Design review: an antibody Fv against a bacterial NAD(P)-binding protein

The target was a bacterial NAD(P)-binding domain-containing protein, possibly a single domain of it.

Target sequence: MTRILIIGASGQISQEAIDLYLQNTDFDLTLLARNKAKLPEYDSNRVTIIEGDATDKNTVANALDNVDTVFVSSTGETLGAQAKTVIESMDDNGTKRLIFVTSLNTLHEVPGKFGEWNDENIGPYLAPFREATEAIESSDLDYTIFRPAWLTNYDEIDYEVTQRDEPFKGTEVSRKSVADLAVKISQDPKLHSKENIGLNKPNTDGDKPSWM

Starting Fv: VH: QVQLTESGPGLVAPSQSLSITCTVSGFSDDLGAIHWVRQPPGKGLEWLVVINVVGIEKYNSALKSRLSISKDNSKSQVFLKMNSLQTDDTAMYYCARNFSMNYWGQGTTLTVSS VL: DIELTQSPATLSVTPGDSVSLSCRASQSVYGYLHWYQQKSHESPRLLIKYATTLESGIPSRFSGSGSGTDFTLSINSVETEDFGMYFCQQTNTTPLTFGGGTKLEIK

Folding the sequences together gives this model.
């Protein structure tokens, strides 16, 4: 049976992904969270919860037991260290497939006034994402990196992708849309293999997020 | 035209607290990312803290225990507080807007002396 | 913390000379490096943002180059109003840090 490890499981993208995995697949889930009290109760025997920190190699190694695909949607100043620990543990374990969420503008790829707005308002908050990206792209893993636009909580699945060397498009994307692509890649591991892709809701170009 | 203006107490005794205000004018939008930066007499620039458009605060780690930042969007003001002042906190204090810091106030001098 | 080392500490030049100022980072800051001019008793003024982009209203004799750890500010044909201090700053990661400065002075 296919098993997905979700790191950063209490996060909002992860919660959308857990719901979609349980609804749309027969996959088993291992959830890694620093505080399991933040997770809802699941009425499914497909879910295993591990409490711990993704910077701890023993914790990640334990969480990788029988895992086919790792999905990381975490934030914070330690994200670069988390990525390095995950990569090392996956190399040791032999698990290859990684889906890792970063952010728009991690590569300074957002053009025009929206790019300037992001640089001027969130620029240095992206440093952990740049560290994670460097580590992942330097690895031998079969990775897909997501660079989502500004996140919304709309109950919708509506997105398009842009490649690493294409200009970033749009300003927003729903957390459910990001989660949907992670589930699709888990069902078809060749999809977006070795890619670093932007995710946005179509037709949302603008100089800043619409609610700003 | 975007303008930033600092206002503060000027002279403060050691062990007291600093409270200075950055007022932002000339914008129809949000305040942007607002920084506090200081410059001791004859010396270089030291970044202290930022508050960004969504209210996330980042502090110079060496000073974090003594600093706080807050803002009032309705008054277009950003506030710096610094506790436990010592004589080596004597400096010009600037606010600046955006991460490229393309807008600076004129600065307000703080002297910490008995 | 990312340390920025500026060199030289002082440049003495005659108006009309062309100069280059160096800023070296202790680790990669990618393109998140900015250049400022500060004249005596004035606030800093942004010249170059994101390593290479000339700020609006800044004379075209100023230019920036570099990426990663090595950055250069160039001034073609220095004018008398250009004398003062020049600082680099990185915004790749917090804490944001400034270089120690280069003083550009008249010979």
């Amino acid at each position: 049976m296919t098993r997905i490890l979700i790191i950063g499981a209490s996060g909002q993208i992860s919660q959308e992904a857990i719901d979609l995995y349980l609804q749309n697949t027969d996959f088993d889930l291992t959830l890694l969270a620093r505080n399991k009290a933040k997770l809802p109760e699941y009425d499914s025997n497909r879910v295993t919860i591990i409490e711990g920190d993704a910077t701890d190699k023993n914790t990640v190694a334990n969480a990788l037991d029988n895992v086919d695909t790792v999905f990381v949607s975490s934030t914070g100043e330690t994200l670069g260290a988390q990525a390095k620990t995950v990569i090392e543990s996956m190399d040791d374990n032999g698990t290859k497939r990684l889906i890792f969420v970063t952010s728009l503008n991690t590569l300074h790829e957002v053009p025009g006034k929206f790019g300037e707005w992001n640089d001027e308002n969130i620029g240095p908050y992206l440093a952990p994402f740049r560290e994670a990206t460097e580590a992942i792209e330097s690895s031998d893993l079969d990775y897909t990196i997501f660079r989502p636009a500004w996140l919304t909580n709309y109950d919708e699945i509506d997105y398009e992708v842009t490649q690493r060397d294409e200009p970033f498009k749009g300003t927003e994307v729903s957390r459910k849309s990001v989660a949907d692509l992670a589930v699709k890649i888990s069902q078809d591991p060749k999809l977006h293999s070795k890619e670093n892709i932007g995710l946005n809701k179509p037709n949302t170009d603008g100089d800043k997020p619409s609610w700003m | 035209q975007v303008q930033l203006t600092e206002s503060g107490p000027g002279l403060v005794a050691p062990s007291q607290s600093l409270s200075i205000t950055c007022t932002v004018s000339g914008f129809s939008d949000d305040l942007g990312a607002i920084h506090w930066v200081r410059q001791p007499p004859g010396k270089g620039l030291e970044w202290l803290v930022v508050i960004n458009v969504v209210g996330i605060e980042k502090y110079n780690s060496a000073l974090k225990s003594r600093l706080s930042i807050s803002k009032d969007n309705s008054k277009s003001q950003v506030f710096l507080k610094m506790n436990s002042l010592q004589t080596d906190d004597t400096a010009m204090y600037y606010c600046a807007r955006n991460f490229s810091m393309n807008y600076w106030g004129q600065g307000t001098t703080l002297t910490v002396s008995s | 913390d990312i340390e920025l080392t500026q060199s030289p500490a002082t440049l003495s030049v005659t108006p009309g000379d062309s100069v280059s100022l160096s800023c070296r980072a202790s680790q990669s800051v990618y393109g998140y490096l900015h250049w400022y001019q500060q004249k005596s008793h004035e606030s800093p003024r942004l010249l170059i943002k994101y390593a290479t982009t000339l700020e609006s209203g800044i004379p075209s004799r100023f230019s920036g180059s570099g990426s990663g750890t090595d950055f250069t500010l160039s001034i073609n044909s220095v004018e008398t109003e250009d004398f003062g201090m020049y600082f680099c700053q990185q915004t790749n990661t917090t804490p944001l840090t400034f270089g120690g400065g280069t003083k550009l002075e008249i010979k």

The site centred on the largely helical stretch from Asp119 to Arg130, flanked by Glu77, Trp150 and a loop running from Lys208 to Met212. Target residues carry no prefix, while H: and L: mark the binder's heavy and light chains, each numbered sequentially. All structures and binding effects here were computed, not measured. Each variant was built on the incumbent, the best design so far, and compared with it.

1. The H:p.Asp29Ala + H:p.Ile56Val + L:p.Thr91Trp + L:p.Leu96Pro variant was predicted to bind much less strongly. H:Ala29 lost the salt bridge to Lys208, H:Val56 no longer reached Tyr125, and L:Pro96 left Pro124. The new packing of L:Trp91 on Pro124 apparently could not compensate.

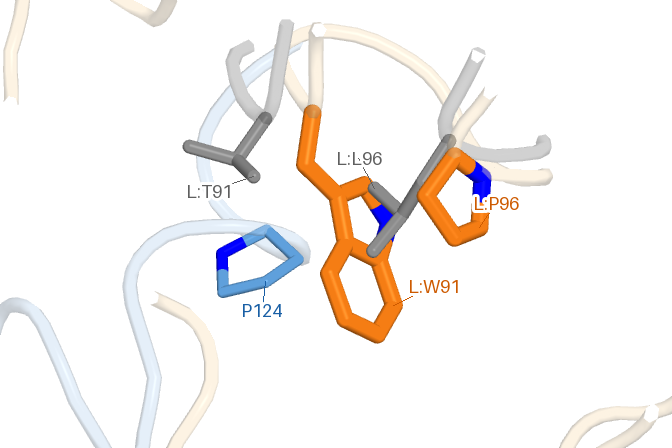
L:p.Thr91Trp and L:p.Leu96Pro beside Pro124, with old side chains gray, new ones orange and target residues blue. Each close-up shows one of several predicted models, with close polar atoms joined by dashes; some don't hold up in repeat predictions, and the text doesn't count them.

2. The predicted binding verdict for H:p.Val53Met + H:p.Lys58Arg was steady, and the incumbent stayed. The longer H:Met53 kept Trp117 and Asn121 and also reached Met212, while H:Val54 lost Trp150. H:Arg58 preserved the salt bridge to Glu77 and the packing on Tyr125.

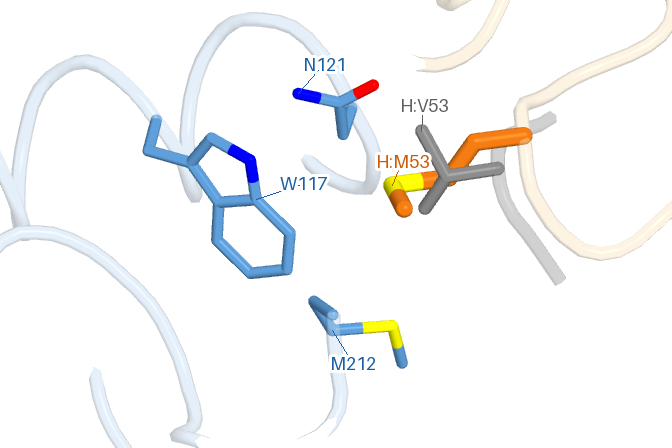
H:p.Val53Met with Trp117, Asn121 and Met212.

3. H:p.Gly32Ala + H:p.Val50Ala + H:p.Phe99Gln + L:p.Thr91Ser versus the incumbent gave the incumbent a large predicted advantage. H:Gln99 kept the backbone hydrogen bonds to Glu120 and added a bond to Gly123, but lost the ring's packing on Asn121 and Tyr125. The other positions only grazed the target, making the missing ring a plausible but unisolated cause.

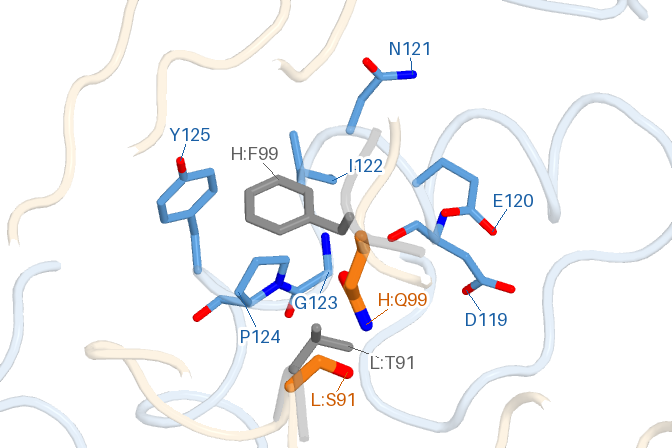
H:p.Phe99Gln and L:p.Thr91Ser with the target stretch from Asp119 to Tyr125.

4. The H:p.Val53Tyr + L:p.Thr91Arg variant was expected to bind far more weakly, and could not be placed reliably on the target. H:Val53 had rested on Trp117 and Asn121, and L:Thr91 had brushed Gly123 and Pro124. Either larger side chain might have crowded the interface.

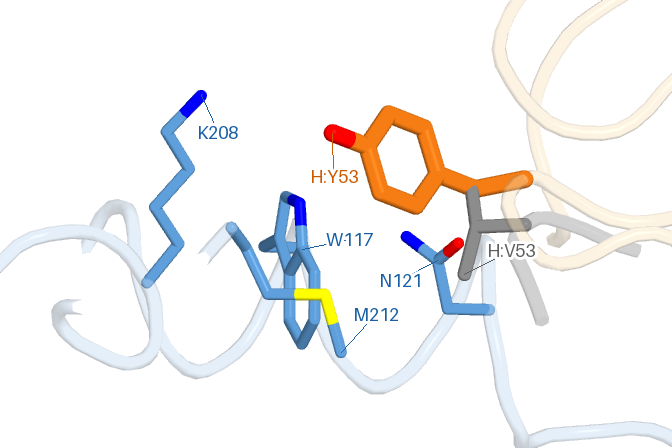
H:p.Val53Tyr near Trp117, Asn121, Lys208 and Met212.

5. With H:p.Gly32Ala + H:p.Asn52Val, modelled binding worsened sharply. H:Ala32 lost glycine's faint contact with Asn121, and H:Val52 only skimmed Tyr125, where asparagine had packed. The backbone-to-backbone hydrogen bond from H:Phe99 to Glu120 also disappeared, as did heavy-chain packing on Trp117 and Trp150, suggesting that the loops had shifted.

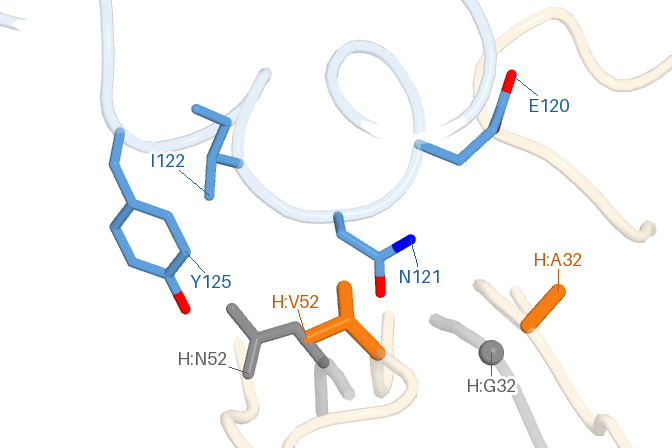
H:p.Asn52Val and H:p.Gly32Ala with Glu120, Asn121, Ile122 and Tyr125.

6. Between L:p.Leu96Phe and the incumbent, predicted binding heavily favored the incumbent. Both side chains packed on Pro124, and neighboring light-chain residues even gained packing, so the contacts did not explain the loss. A rigid ring may have fitted poorly where the two chains meet.

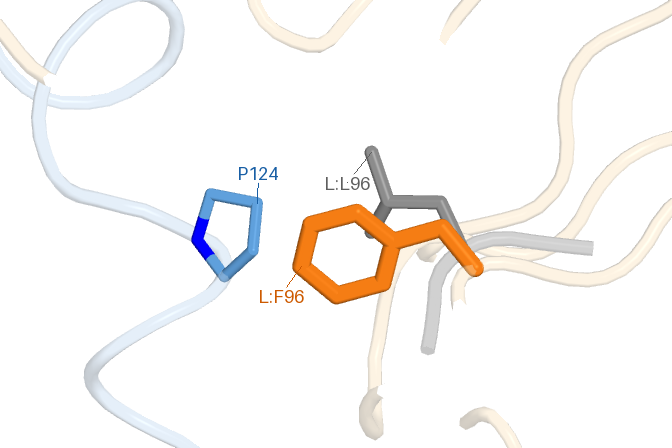
L:p.Leu96Phe against Pro124.

7. The H:p.Val54Ile + L:p.Tyr32Arg variant was predicted to bind about as strongly, and was not kept. H:Ile54 covered Trp150 and Met212 as valine had. L:Arg32 gained a salt bridge to Asp119 but replaced a hydrogen bond to Arg130 with a close approach of like charges, and these effects may have cancelled.

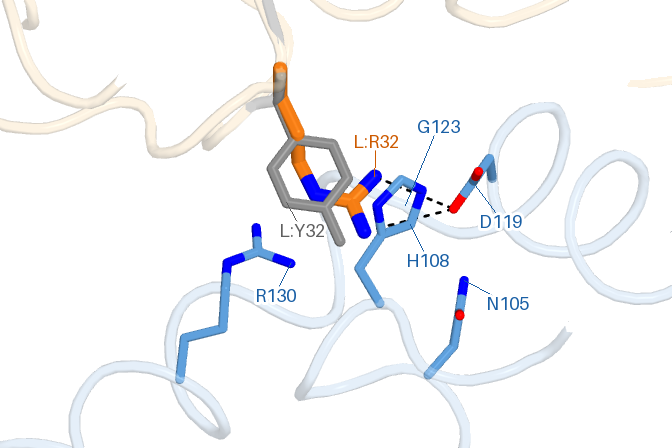
L:p.Tyr32Arg with His108, Asp119 and Arg130.

8. For H:p.Ala33Tyr + H:p.Val54Trp + H:p.Phe99Ile + L:p.Tyr50Asn, the computed binding verdict was much worse, with no dependable bound arrangement. The swaps removed both rings that had packed on Glu120, along with the hydrogen-bonding hydroxyl of L:Tyr50, and added bulk near Asn121 and Trp150. Their effects could not be separated.

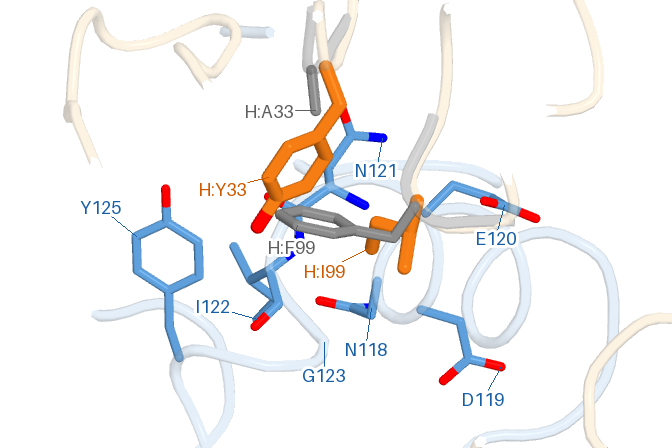
H:p.Phe99Ile and H:p.Ala33Tyr, laid onto the incumbent's pose, beside Asn118 through Gly123 and Tyr125.

9. H:p.Asn52Thr + L:p.Asn92Tyr versus the incumbent left the predicted advantage with the incumbent. H:Thr52 still packed on Tyr125, while L:Tyr92 traded a hydrogen bond to Arg130 for packing on Ala127. These contacts did not show which swap was costly.

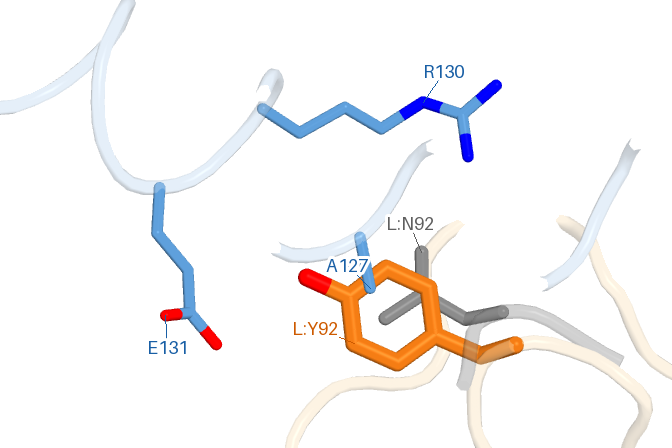
L:p.Asn92Tyr with Ala127, Arg130 and Glu131.

10. The H:p.Phe99Tyr variant was expected to bind about as strongly, so phenylalanine stayed. Tyrosine retained the backbone hydrogen bonds to Glu120 and the packing on Glu120, Asn121 and Pro124, while exchanging Tyr125 for Ile122 and Gly123. Either ring seemed to suit this surface.

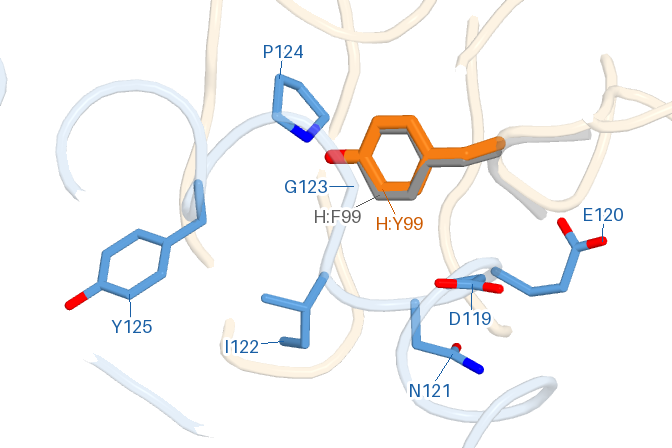
H:p.Phe99Tyr along Asp119 to Tyr125.

11. With L:p.Asn92Tyr alone, predicted binding improved, and the variant became the incumbent. The hydrogen bond to Arg130 again gave way to packing on Ala127, while L:Tyr30 lost its packing on Arg130 and Glu134. Covering the small, nonpolar alanine may have been worth more than an exposed polar bond. This also implicated H:Thr52 in the loss in variant 9.

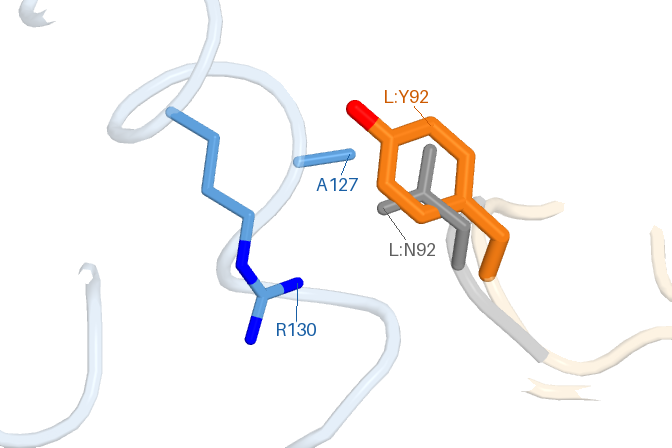
L:p.Asn92Tyr with Ala127 and Arg130.

12. H:p.Val53Pro + L:p.Thr91Ser held the predicted binding advantage over the incumbent, and both swaps were carried forward. H:Pro53 kept Trp117 and Asn121 but dropped a contact with Met212 that valine had by then acquired. L:Ser91, like threonine, only brushed Gly123 and Pro124. Contacts did not account for the gain, though proline may have stiffened its loop in a useful shape.

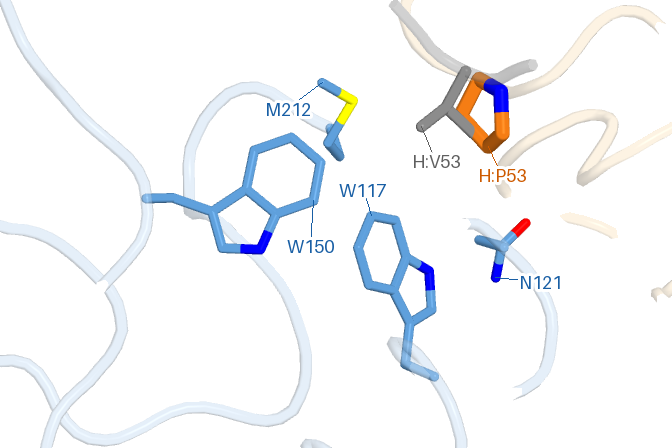
H:p.Val53Pro with Trp117, Asn121, Trp150 and Met212.

13. The H:p.Gly32Arg + L:p.Leu96Tyr variant was predicted to bind far less strongly, and its placement was uncertain. Arginine replaced a glycine lying just off Asn121, and tyrosine replaced the leucine on Pro124. Variant 6 made the ring at L:96 a suspect, without clearing the arginine.

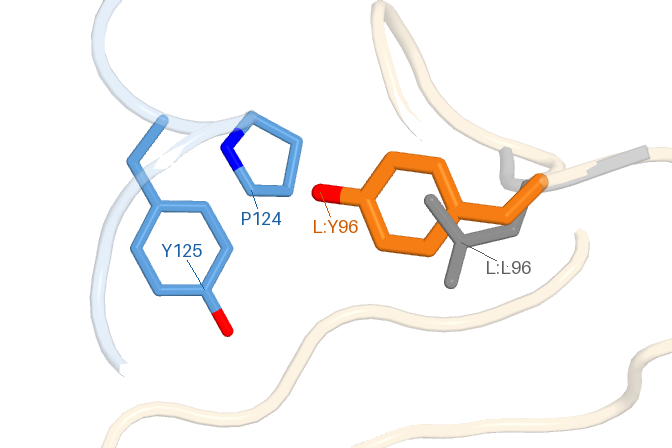
L:p.Leu96Tyr, laid onto the incumbent's pose, near Pro124 and Tyr125.

14. The computed binding verdict for H:p.Lys58Arg was steady, and lysine stayed. Both long, positive side chains formed a salt bridge to Glu77 and packed on Tyr125, consistent with the tie in variant 2.

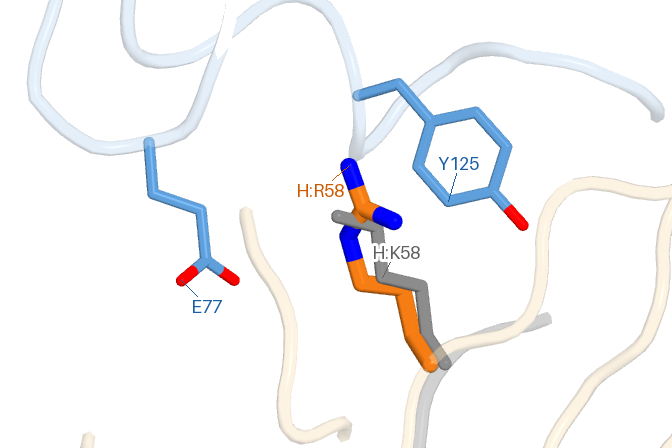
H:p.Lys58Arg with Glu77 and Tyr125.

15. H:p.Phe99Leu versus the incumbent gave the incumbent a wide predicted lead in binding. Leucine still packed on Glu120 and Pro124 but lost Asn121, Ile122, Tyr125 and the backbone-to-backbone hydrogen bond to Glu120. Elsewhere, a salt bridge between H:Asp30 and Lys208 disappeared. Hydrophobicity alone seemed insufficient without the broad face of a ring.

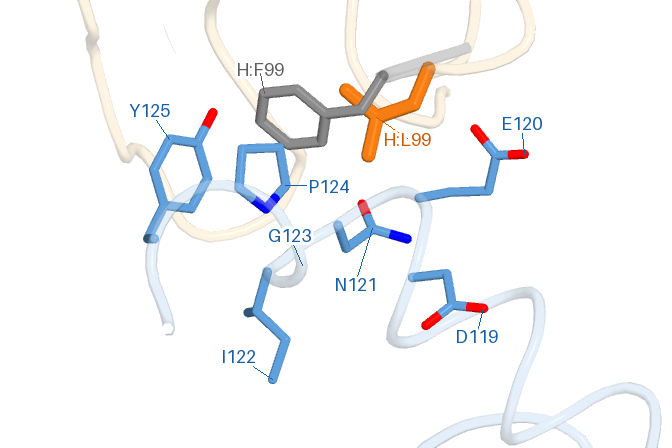
H:p.Phe99Leu along Asp119 to Tyr125.

16. The H:p.Asn98Asp + L:p.Tyr92Asn variant was expected to bind much less strongly. H:Asp98 still packed on Glu120 but now set a negative charge against it. L:Asn92 regained hydrogen bonding to Arg130 at the cost of packing on Ala127 and Arg130. That reversal undid the gain of variant 11, and repulsion probably added to the loss.

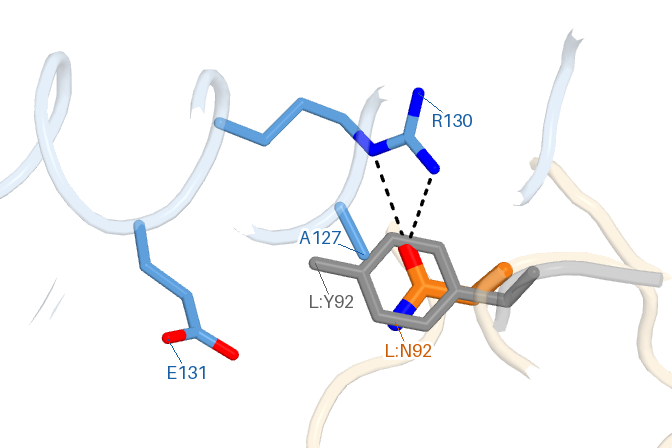
L:p.Tyr92Asn with Ala127, Arg130 and Glu131.

17. With H:p.Asn52Met + H:p.Val54Glu + H:p.Lys58Arg + L:p.Thr93Ser, predicted binding improved, and all the swaps were kept. H:Met52 exchanged packing on Tyr125 and a hydrogen bond to the Asn121 backbone for packing on Ile122. H:Glu54 still lay on Trp150 and Met212 and added a hydrogen bond to Trp211. H:Arg58 packed on Glu77 and Tyr125 without the salt bridge, and L:Ser93 remained peripheral. The new contacts at H:52 and H:54 were plausible sources of the gain, but neither was isolated.

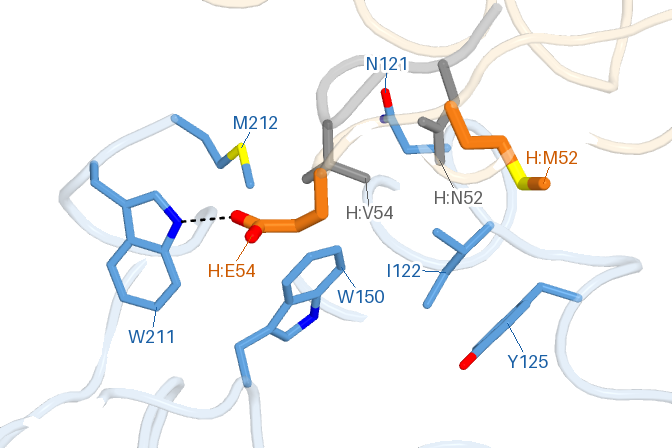
H:p.Val54Glu and H:p.Asn52Met with Asn121, Ile122, Tyr125, Trp150, Trp211 and Met212.

Variant 17 was the best design overall, with a confidently modelled interface and predicted binding far stronger than at the start. It carried H:p.Asn52Met + H:p.Val53Pro + H:p.Val54Glu + H:p.Lys58Arg + L:p.Thr91Ser + L:p.Asn92Tyr + L:p.Thr93Ser.

Final Fv: VH: QVQLTESGPGLVAPSQSLSITCTVSGFSDDLGAIHWVRQPPGKGLEWLVVIMPEGIERYNSALKSRLSISKDNSKSQVFLKMNSLQTDDTAMYYCARNFSMNYWGQGTTLTVSS VL: DIELTQSPATLSVTPGDSVSLSCRASQSVYGYLHWYQQKSHESPRLLIKYATTLESGIPSRFSGSGSGTDFTLSINSVETEDFGMYFCQQSYSTPLTFGGGTKLEIK

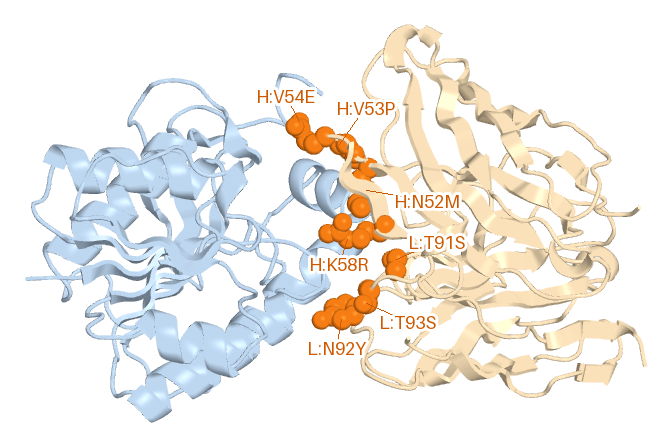
The final complex, with the target pale blue, the binder pale orange and side chains that differ from the start as orange spheres.

At the centre of the site, the predictions favored an aromatic ring at H:99, phenylalanine or tyrosine, spread over Glu120 to Pro124. Glu120 was further held by the backbone at H:99, hydrogen bonds from H:Ser100 and L:Tyr50, and packing from neutral H:Asn98. Leucine at L:96 suited Pro124, and tyrosine at L:92 suited Ala127, the only gain traced to a single swap.

Around that core, the favored design placed methionine at H:52 on Ile122, proline at H:53 by Asn121, and glutamate at H:54 against Trp150, Trp211 and Met212. It retained H:Asp29 opposite Lys208, H:Ile56 on Tyr125 and L:Tyr32 between Asp119 and Arg130. Either lysine or arginine served at H:58 beside Glu77.

The predictions argued most directly against leucine at H:99 and a ring at L:96. On evidence from combined swaps only, they also discouraged beta-branched residues at H:52, replacing H:Gly32, bulky side chains at L:91, and a negative charge at H:98 beside Glu120.